# Antibody swaps against an Oscillospiraceae isoaspartyl peptidase

The target, isoaspartyl peptidase (possibly one domain of it): MKYIVHKRFKNKAICGDVNLPALTECESYDGFITYEGKTICCETSENAHQYFSRNDDGMGMVRGHLTQSIQKALSKRDSDYQDRWDMVWDDNVCKKYKRTDYEDYWLWNHEFFHASIDDLRHIAQLVGVKEVM

The starting antibody Fv, numbered sequentially along each chain: VH: DVQLQESGPSLVKPSQTLSLTCSVTGDSIESFSWSWIRKFPGNRLEYMGYVHALGVTRYNPSLKSRISITRDTSKNQYYLDLNSVTTEDTATYYCANRALDYWGQGTLVTVSA VL: DIVLTQSPATLSVTPGNSVSLSCRASQSISDFLHWYQQKSHESPRLLIKYAETLESGIPSRFRGRGRGTRFRLSINSVETEDFGMYFCQQSIRRIRTFGGGTKLEIK

Predicted starting complex, target first:
């Protein structure tokens, strides 16, 4: 599977400290994101979700932008905070990406970070992301 | 600026349906979520329920199936219906947005034979 | 259901003195706690949102503190316009709940 770095990754990888600029192309092997034969992180890890996006369709940079923008919009503690969350809880597209092991909390499952661009654009519009790529 | 105004009867008989209207100006009701709140004699506030921008409603369980919140987007209004009222439903009724930072001025509804 | 317990029920103060109002939640609500003022014949007015954030247009003598289950509203140097009812309200649940209120009255 193909991945792209959508945001500079300057962290401790499994192989040691790395510095991967945005637009770096990576591949997955056996459930791990790799670069030039080096193991970076597990595909389901927080580091994978924060810095890497699936790119088999060439849309990895857009996917990374959308997932980050959605999370940023939902974290904003303004007058619309609760209204955005109320809509997320009731939206059938959003529900496809909810972790089911937490009934009282909304956590995005792993598939959210690999979601189709159409689904991500739907969610972005729902939560008020203004610049939808 | 969003403005809300309640309207409806000030006196309702027991067993009847209490019906109130909230008229919203300054924004489209389709873009936001809207609430009903009431204040009983003795200063107790109760959140009754809301309708959100997608049209889904949620109600306080204390009101069971007596409550209905609806909207008419063409009139920019939303409504409260409370069935089978008793004297214990005597209160000042407020409409407000979901965030509860914009409130109507309130309307006193007395339930009395 | 989340129960909010406000204390004291009534607080008498001479203008110029400072006061502190308490709100306790029956379970953790993080910082999803808001404070309202209501004067006679008026609608509730938002003072503090998310426990500690002062609403635009509210005087800086009002201050909110707290997280979890214990919250306070402080008023430094109470002015005559501050007398009335004060309510806390939680927003962690879809169905909001309010505290029973504290009446702030002139001594």

All structures and binding outcomes here are a model's predictions, not measurements.

## Candidate 1

Q: What happens with serine in place of VH Arg58, a CDR-H2 residue that forms a salt bridge with target Asp90?

A: Predicted binding is weaker, and the starting design remains the parent. The model cannot place this candidate reliably, so its contacts are unknown. Losing the charge pair is a plausible cause.

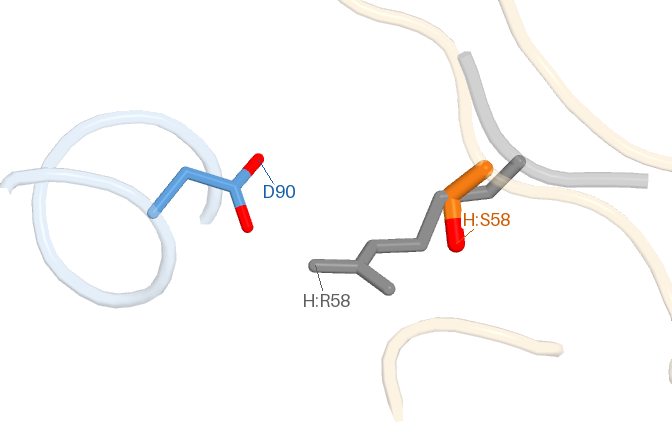
Serine in place of VH Arg58 near target Asp90, with the old side chain gray, the new one orange and the target's residues blue. Dashes in these pictures mark polar contacts in a single prediction; a bond that most other predictions lack is treated as absent in the text.

## Candidate 2

Q: In CDR-H3, VH Asp101 only grazes target Ser79. How does glutamate fare in its place?

A: Computed binding goes up, making this the new parent. Glutamate keeps the charge and adds reach, but it too only grazes Ser79, so the contacts leave the gain unexplained.

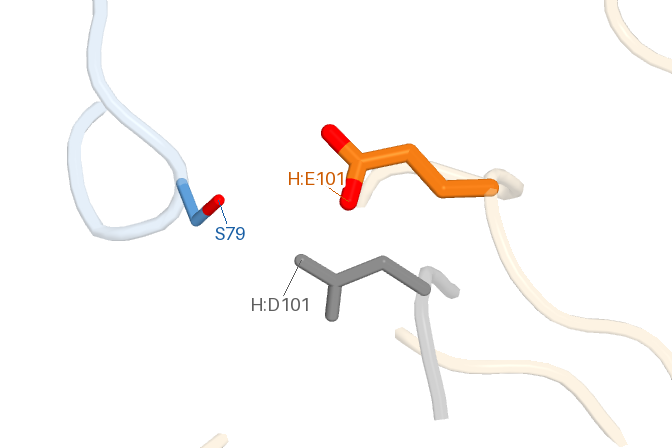
Glutamate in place of VH Asp101, beside target Ser79.

## Candidate 3

Q: What about arginine in place of VH Phe32, which brushes target Asp80 and Asp83 from CDR-H1?

A: It comes out ahead in the prediction and is carried forward. Arginine forms a salt bridge with Asp80, while VH Ser33 gains a hydrogen bond to target Asp86 and VH Arg98 packs against that same aspartate. A positive side chain probably suits this acidic helix better than an uncharged ring.

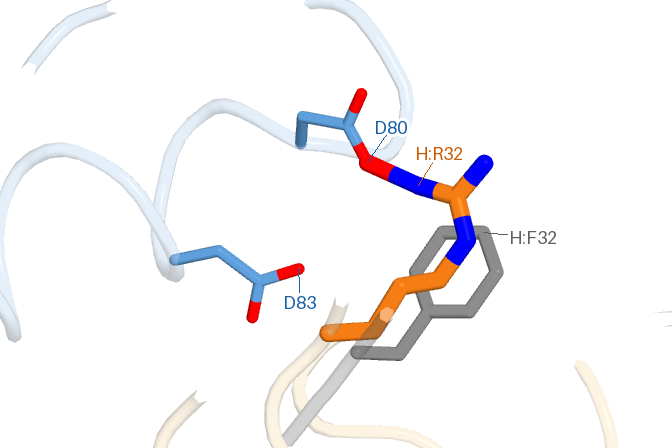
Arginine in place of VH Phe32, with target Asp80 and Asp83.

## Candidate 4

Q: VH Arg58 pairs with target Asp90. What does glutamate do in its place?

A: The candidate is less likely to bind, by the model, and is dropped. Glutamate finds no lasting contact with the target. It may be repelled by Asp90, but since neutral serine also did worse, the missing positive charge is the simpler explanation.

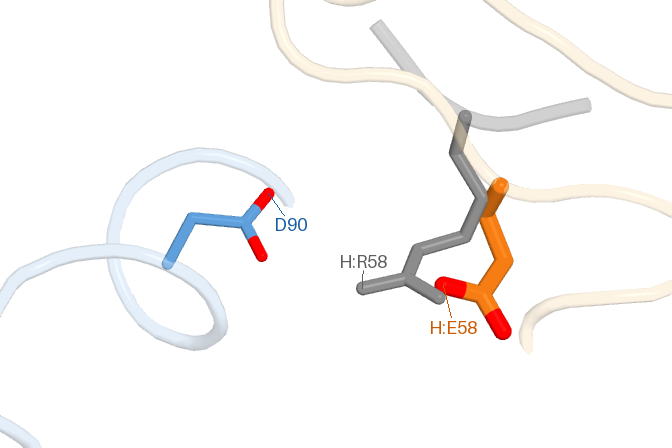
Glutamate in place of VH Arg58, near target Asp90.

## Candidate 5

Q: VH His52 lies against target Asp86 and Asp90 and hydrogen-bonds to the latter, while VL Phe32 rests on target Arg77 and Tyr81. What follows from serine in place of His52 together with leucine in place of Phe32?

A: Predicted binding is stronger, and both swaps enter the parent. Serine keeps the bond to Asp90, and leucine still packs against Tyr81, now joined by VL Tyr50. VH Leu54 loses touch with target Met87, as does VH Glu101 with target Ser79. Smaller side chains may let the loops settle better, but neither swap can be credited alone.

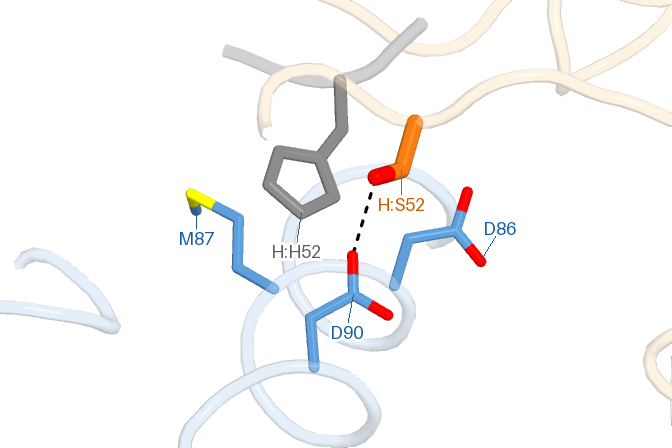
Serine in place of VH His52, with target Asp86, Met87 and Asp90.

## Candidate 6

Q: VL Asp31 forms a salt bridge with target Arg77, and VL Arg94 in CDR-L3 lies against target Trp89. How does the design fare with isoleucine in place of Asp31 and glutamine in place of Arg94?

A: Computed binding goes down sharply, so neither swap is kept. No dependable binding arrangement emerges. Isoleucine cannot form a salt bridge, and glutamine lacks the positive charge that can favor contact with an aromatic ring. Either loss could be responsible.

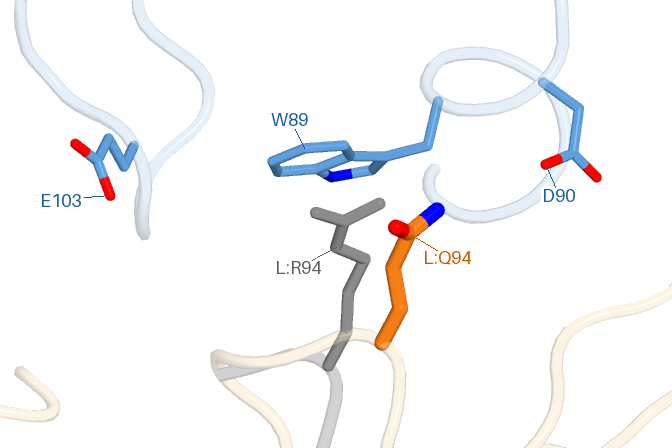
Glutamine in place of VL Arg94, with target Trp89, Asp90 and Glu103.

## Candidate 7

Q: What is the effect of proline in place of VL Arg94, the residue resting on target Trp89?

A: The candidate comes out far behind in the prediction and is set aside. Proline still packs against Trp89, and VH Arg58 even picks up a hydrogen bond to that residue's backbone and a salt bridge with target Asp90 that the parent no longer has. These contacts do not explain the drop. Arginine's charge may matter in these acidic surroundings, or proline may distort the loop.

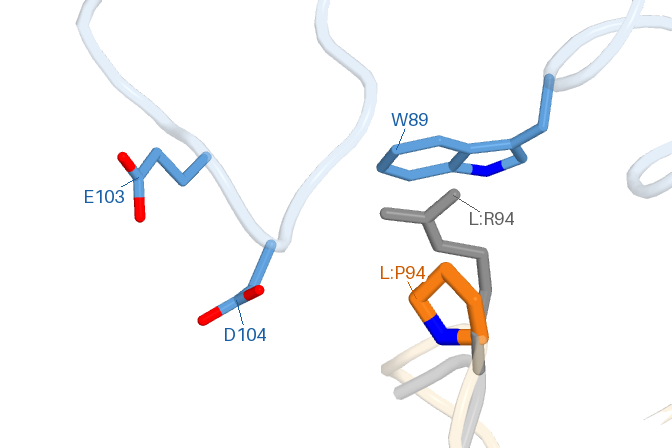
Proline in place of VL Arg94, with target Trp89, Glu103 and Asp104.

## Candidate 8

Q: And tyrosine in place of VL Arg94, again at the contact with target Trp89?

A: Predicted binding is much weaker, and the parent keeps its arginine. The candidate's position on the target is too uncertain to read contacts from. With both a ring and a compact proline doing poorly, the position appears to need arginine's long, positive side chain.

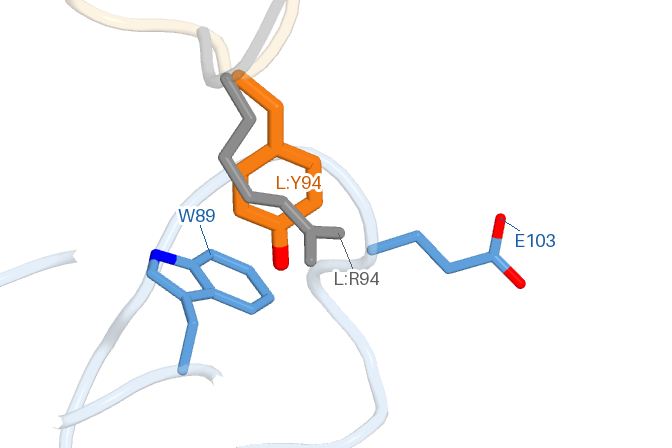
Tyrosine in place of VL Arg94, overlaid on the parent's pose with target Trp89 and Glu103.

## Candidate 9

Q: In the current parent, VH Arg32 forms salt bridges with target Asp80 and Asp83 and packs against Asp83. What happens with phenylalanine back in its place?

A: By the model, the design is far less likely to bind, so arginine stays. The ring touches Asp83 but cannot pair with either charge. Together with candidate 3, this suggests that charge matching drives the preference here.

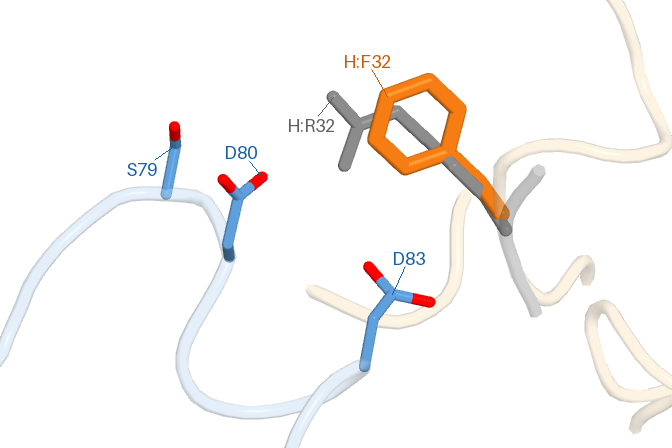
Phenylalanine in place of VH Arg32, with target Ser79, Asp80 and Asp83.

## Candidate 10

Q: VL Arg96 in CDR-L3 hydrogen-bonds to target Gln82. How does asparagine do in its place?

A: Computed binding goes up, and this candidate becomes the parent. Asparagine keeps the bond to Gln82. Elsewhere, VH Tyr50 gains a hydrogen bond to target Asp86, VH Arg98 packs against target Asp83, and VH Glu101 meets target Ser79 again. Neutral Gln82 needs no countercharge, and a shorter partner may let the neighboring loops sit closer.

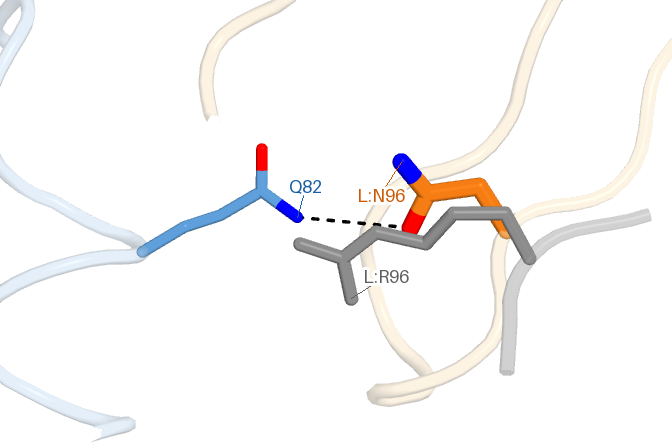
Asparagine in place of VL Arg96, beside target Gln82.

## Candidate 11

Q: What comes of threonine in place of VH Glu30, a CDR-H1 residue with no stable target contact?

A: Predicted binding is about the same, and the parent stands. Threonine makes no stable contact either, so the position probably lies too far from the target to matter much.

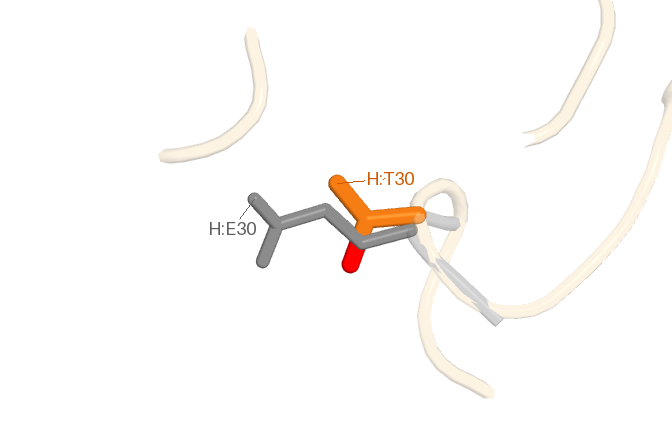
Threonine in place of VH Glu30, with no target residue near enough to draw.

## Candidate 12

Q: VH Leu54 in CDR-H2 now only skims target Asp90. What does glycine do in its place?

A: The two designs come out roughly level in the prediction, and the swap is not adopted. Glycine has no persistent target contact, which suggests leucine contributes little here.

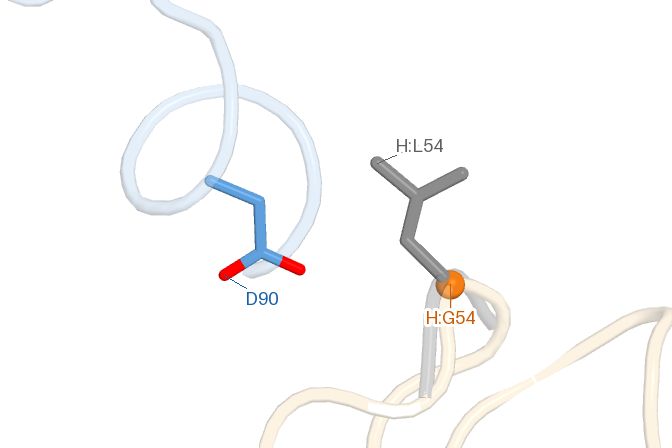
Glycine in place of VH Leu54, near target Asp90.

## Candidate 13

Q: What about lysine in place of VH Ser52, which hydrogen-bonds to target Asp90?

A: Computed binding goes down, so serine is retained. Lysine forms a salt bridge with Asp90, packs against target Asp86 and bonds to its backbone, while VL Arg93 gains a bond to the backbone of target Asp104. However, VH Arg32 loses its salt bridge with target Asp80. VH Ser33 also trades its backbone bond to target Asp83 and its bond to Asp86 for a side-chain bond to Asp83. The long lysine seems to win local contacts at the cost of unsettling CDR-H1.

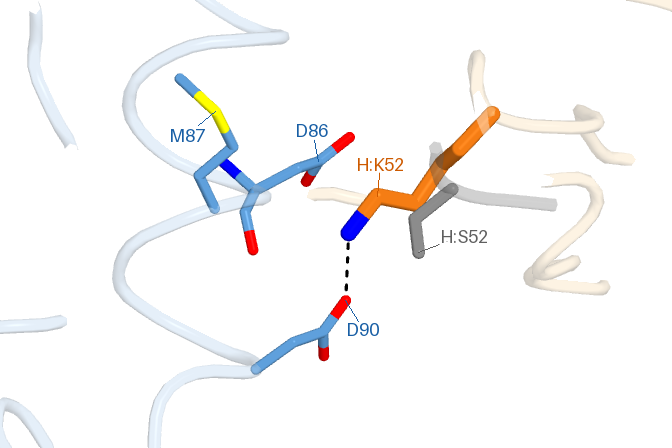
Lysine in place of VH Ser52, with target Asp86, Met87 and Asp90.

## Candidate 14

Q: VL Arg93 in CDR-L3 leans on target Asp104. How does histidine fare in its place?

A: Predicted binding hardly changes, and the parent is unchanged. Histidine leans on Asp104 too, so this contact apparently does not depend on a full positive charge.

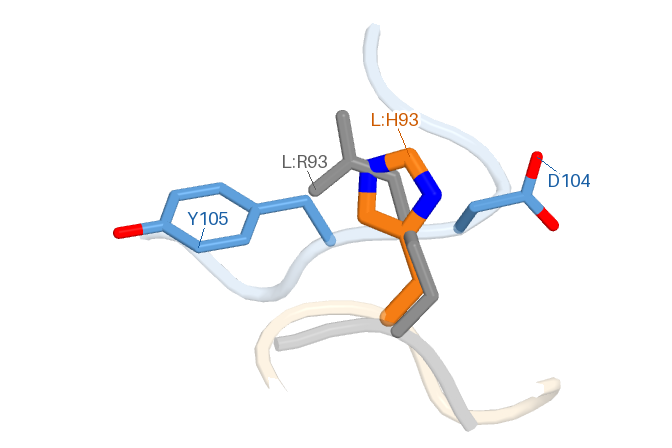
Histidine in place of VL Arg93, with target Asp104 and Tyr105.

## Candidate 15

Q: VH Ser33 hydrogen-bonds to target Asp86 and, through its backbone, to target Asp83, while VL Arg94 rests on target Trp89. What follows from alanine in place of Ser33 and tryptophan in place of Arg94?

A: The pair falls far behind in the prediction and is discarded. Alanine merely packs against Asp83, and tryptophan leaves Trp89, only brushing target Gln82 and Asp86. Also lost are the salt bridge from VH Arg32 to target Asp80, the packing of VL Tyr50 against target Asp78, and the bond from VL Asn96 to Gln82. Replacing Arg94 could be enough to explain this, so the cost of losing serine's hydroxyl is unknown.

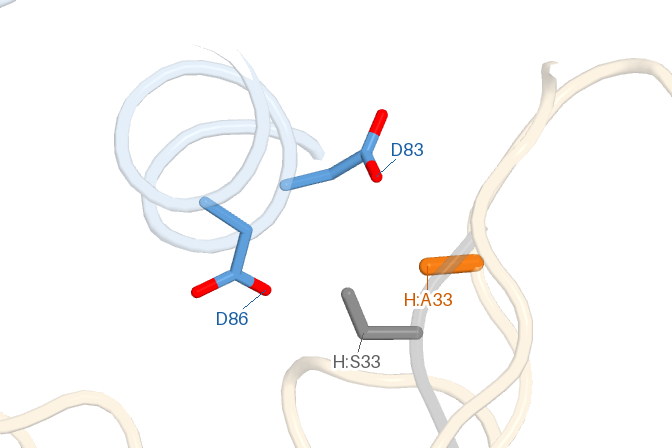
Alanine in place of VH Ser33, with target Asp83 and Asp86.

## The resulting design

Candidate 10 is the best overall, with much stronger predicted binding than the start and a confidently modelled interface. It carries VH Arg32, Ser52 and Glu101, along with VL Leu32 and Asn96.

Its sequence: VH: DVQLQESGPSLVKPSQTLSLTCSVTGDSIESRSWSWIRKFPGNRLEYMGYVSALGVTRYNPSLKSRISITRDTSKNQYYLDLNSVTTEDTATYYCANRALEYWGQGTLVTVSA VL: DIVLTQSPATLSVTPGNSVSLSCRASQSISDLLHWYQQKSHESPRLLIKYAETLESGIPSRFRGRGRGTRFRLSINSVETEDFGMYFCQQSIRRINTFGGGTKLEIK

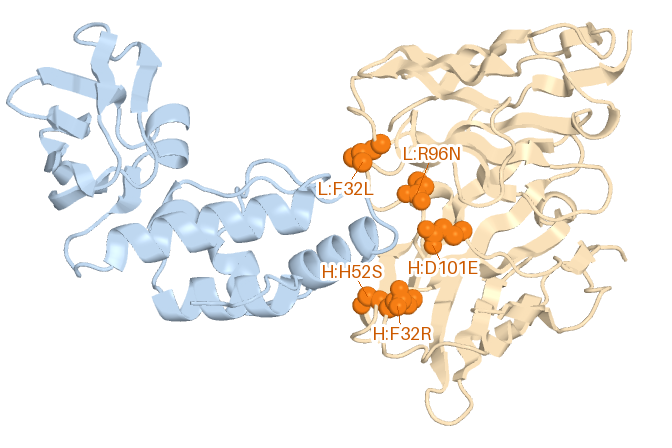
The whole final complex, with the target pale blue, the antibody pale orange and the side chains that differ from the start as orange spheres.

## What this target wants

The predictions favor positive and hydrogen-bonding side chains along the target's acidic helical surface. VH Arg32 pairs with Asp80 and VH Arg98 with Asp86, while VH Ser33 and Tyr50 add hydrogen bonds. Short polar residues suit the other partners: VH Ser52 for target Asp90 and VL Asn96 for target Gln82.

Target Trp89 is best met by VL Arg94, and target Tyr81 accepts the nonpolar VL Leu32. At the neighboring target loop, VL Asp31 pairs with Arg77, VL Tyr50 bonds to the backbone of Asp78, and VH Glu101 bonds to Ser79. Several of these residues were never swapped alone, so their importance is inferred from contacts.

The predictions disfavor replacing VL Arg94 or VH Arg32, as every candidate that did so fell far behind. Replacing VH Arg58 also hurt in earlier parents, although its salt bridge is absent from the final model. VH Glu30, VH Leu54 and VL Arg93 tolerate the swaps tried. More positive charge is not always favored: lysine at VH position 52 adds a salt bridge yet weakens predicted binding.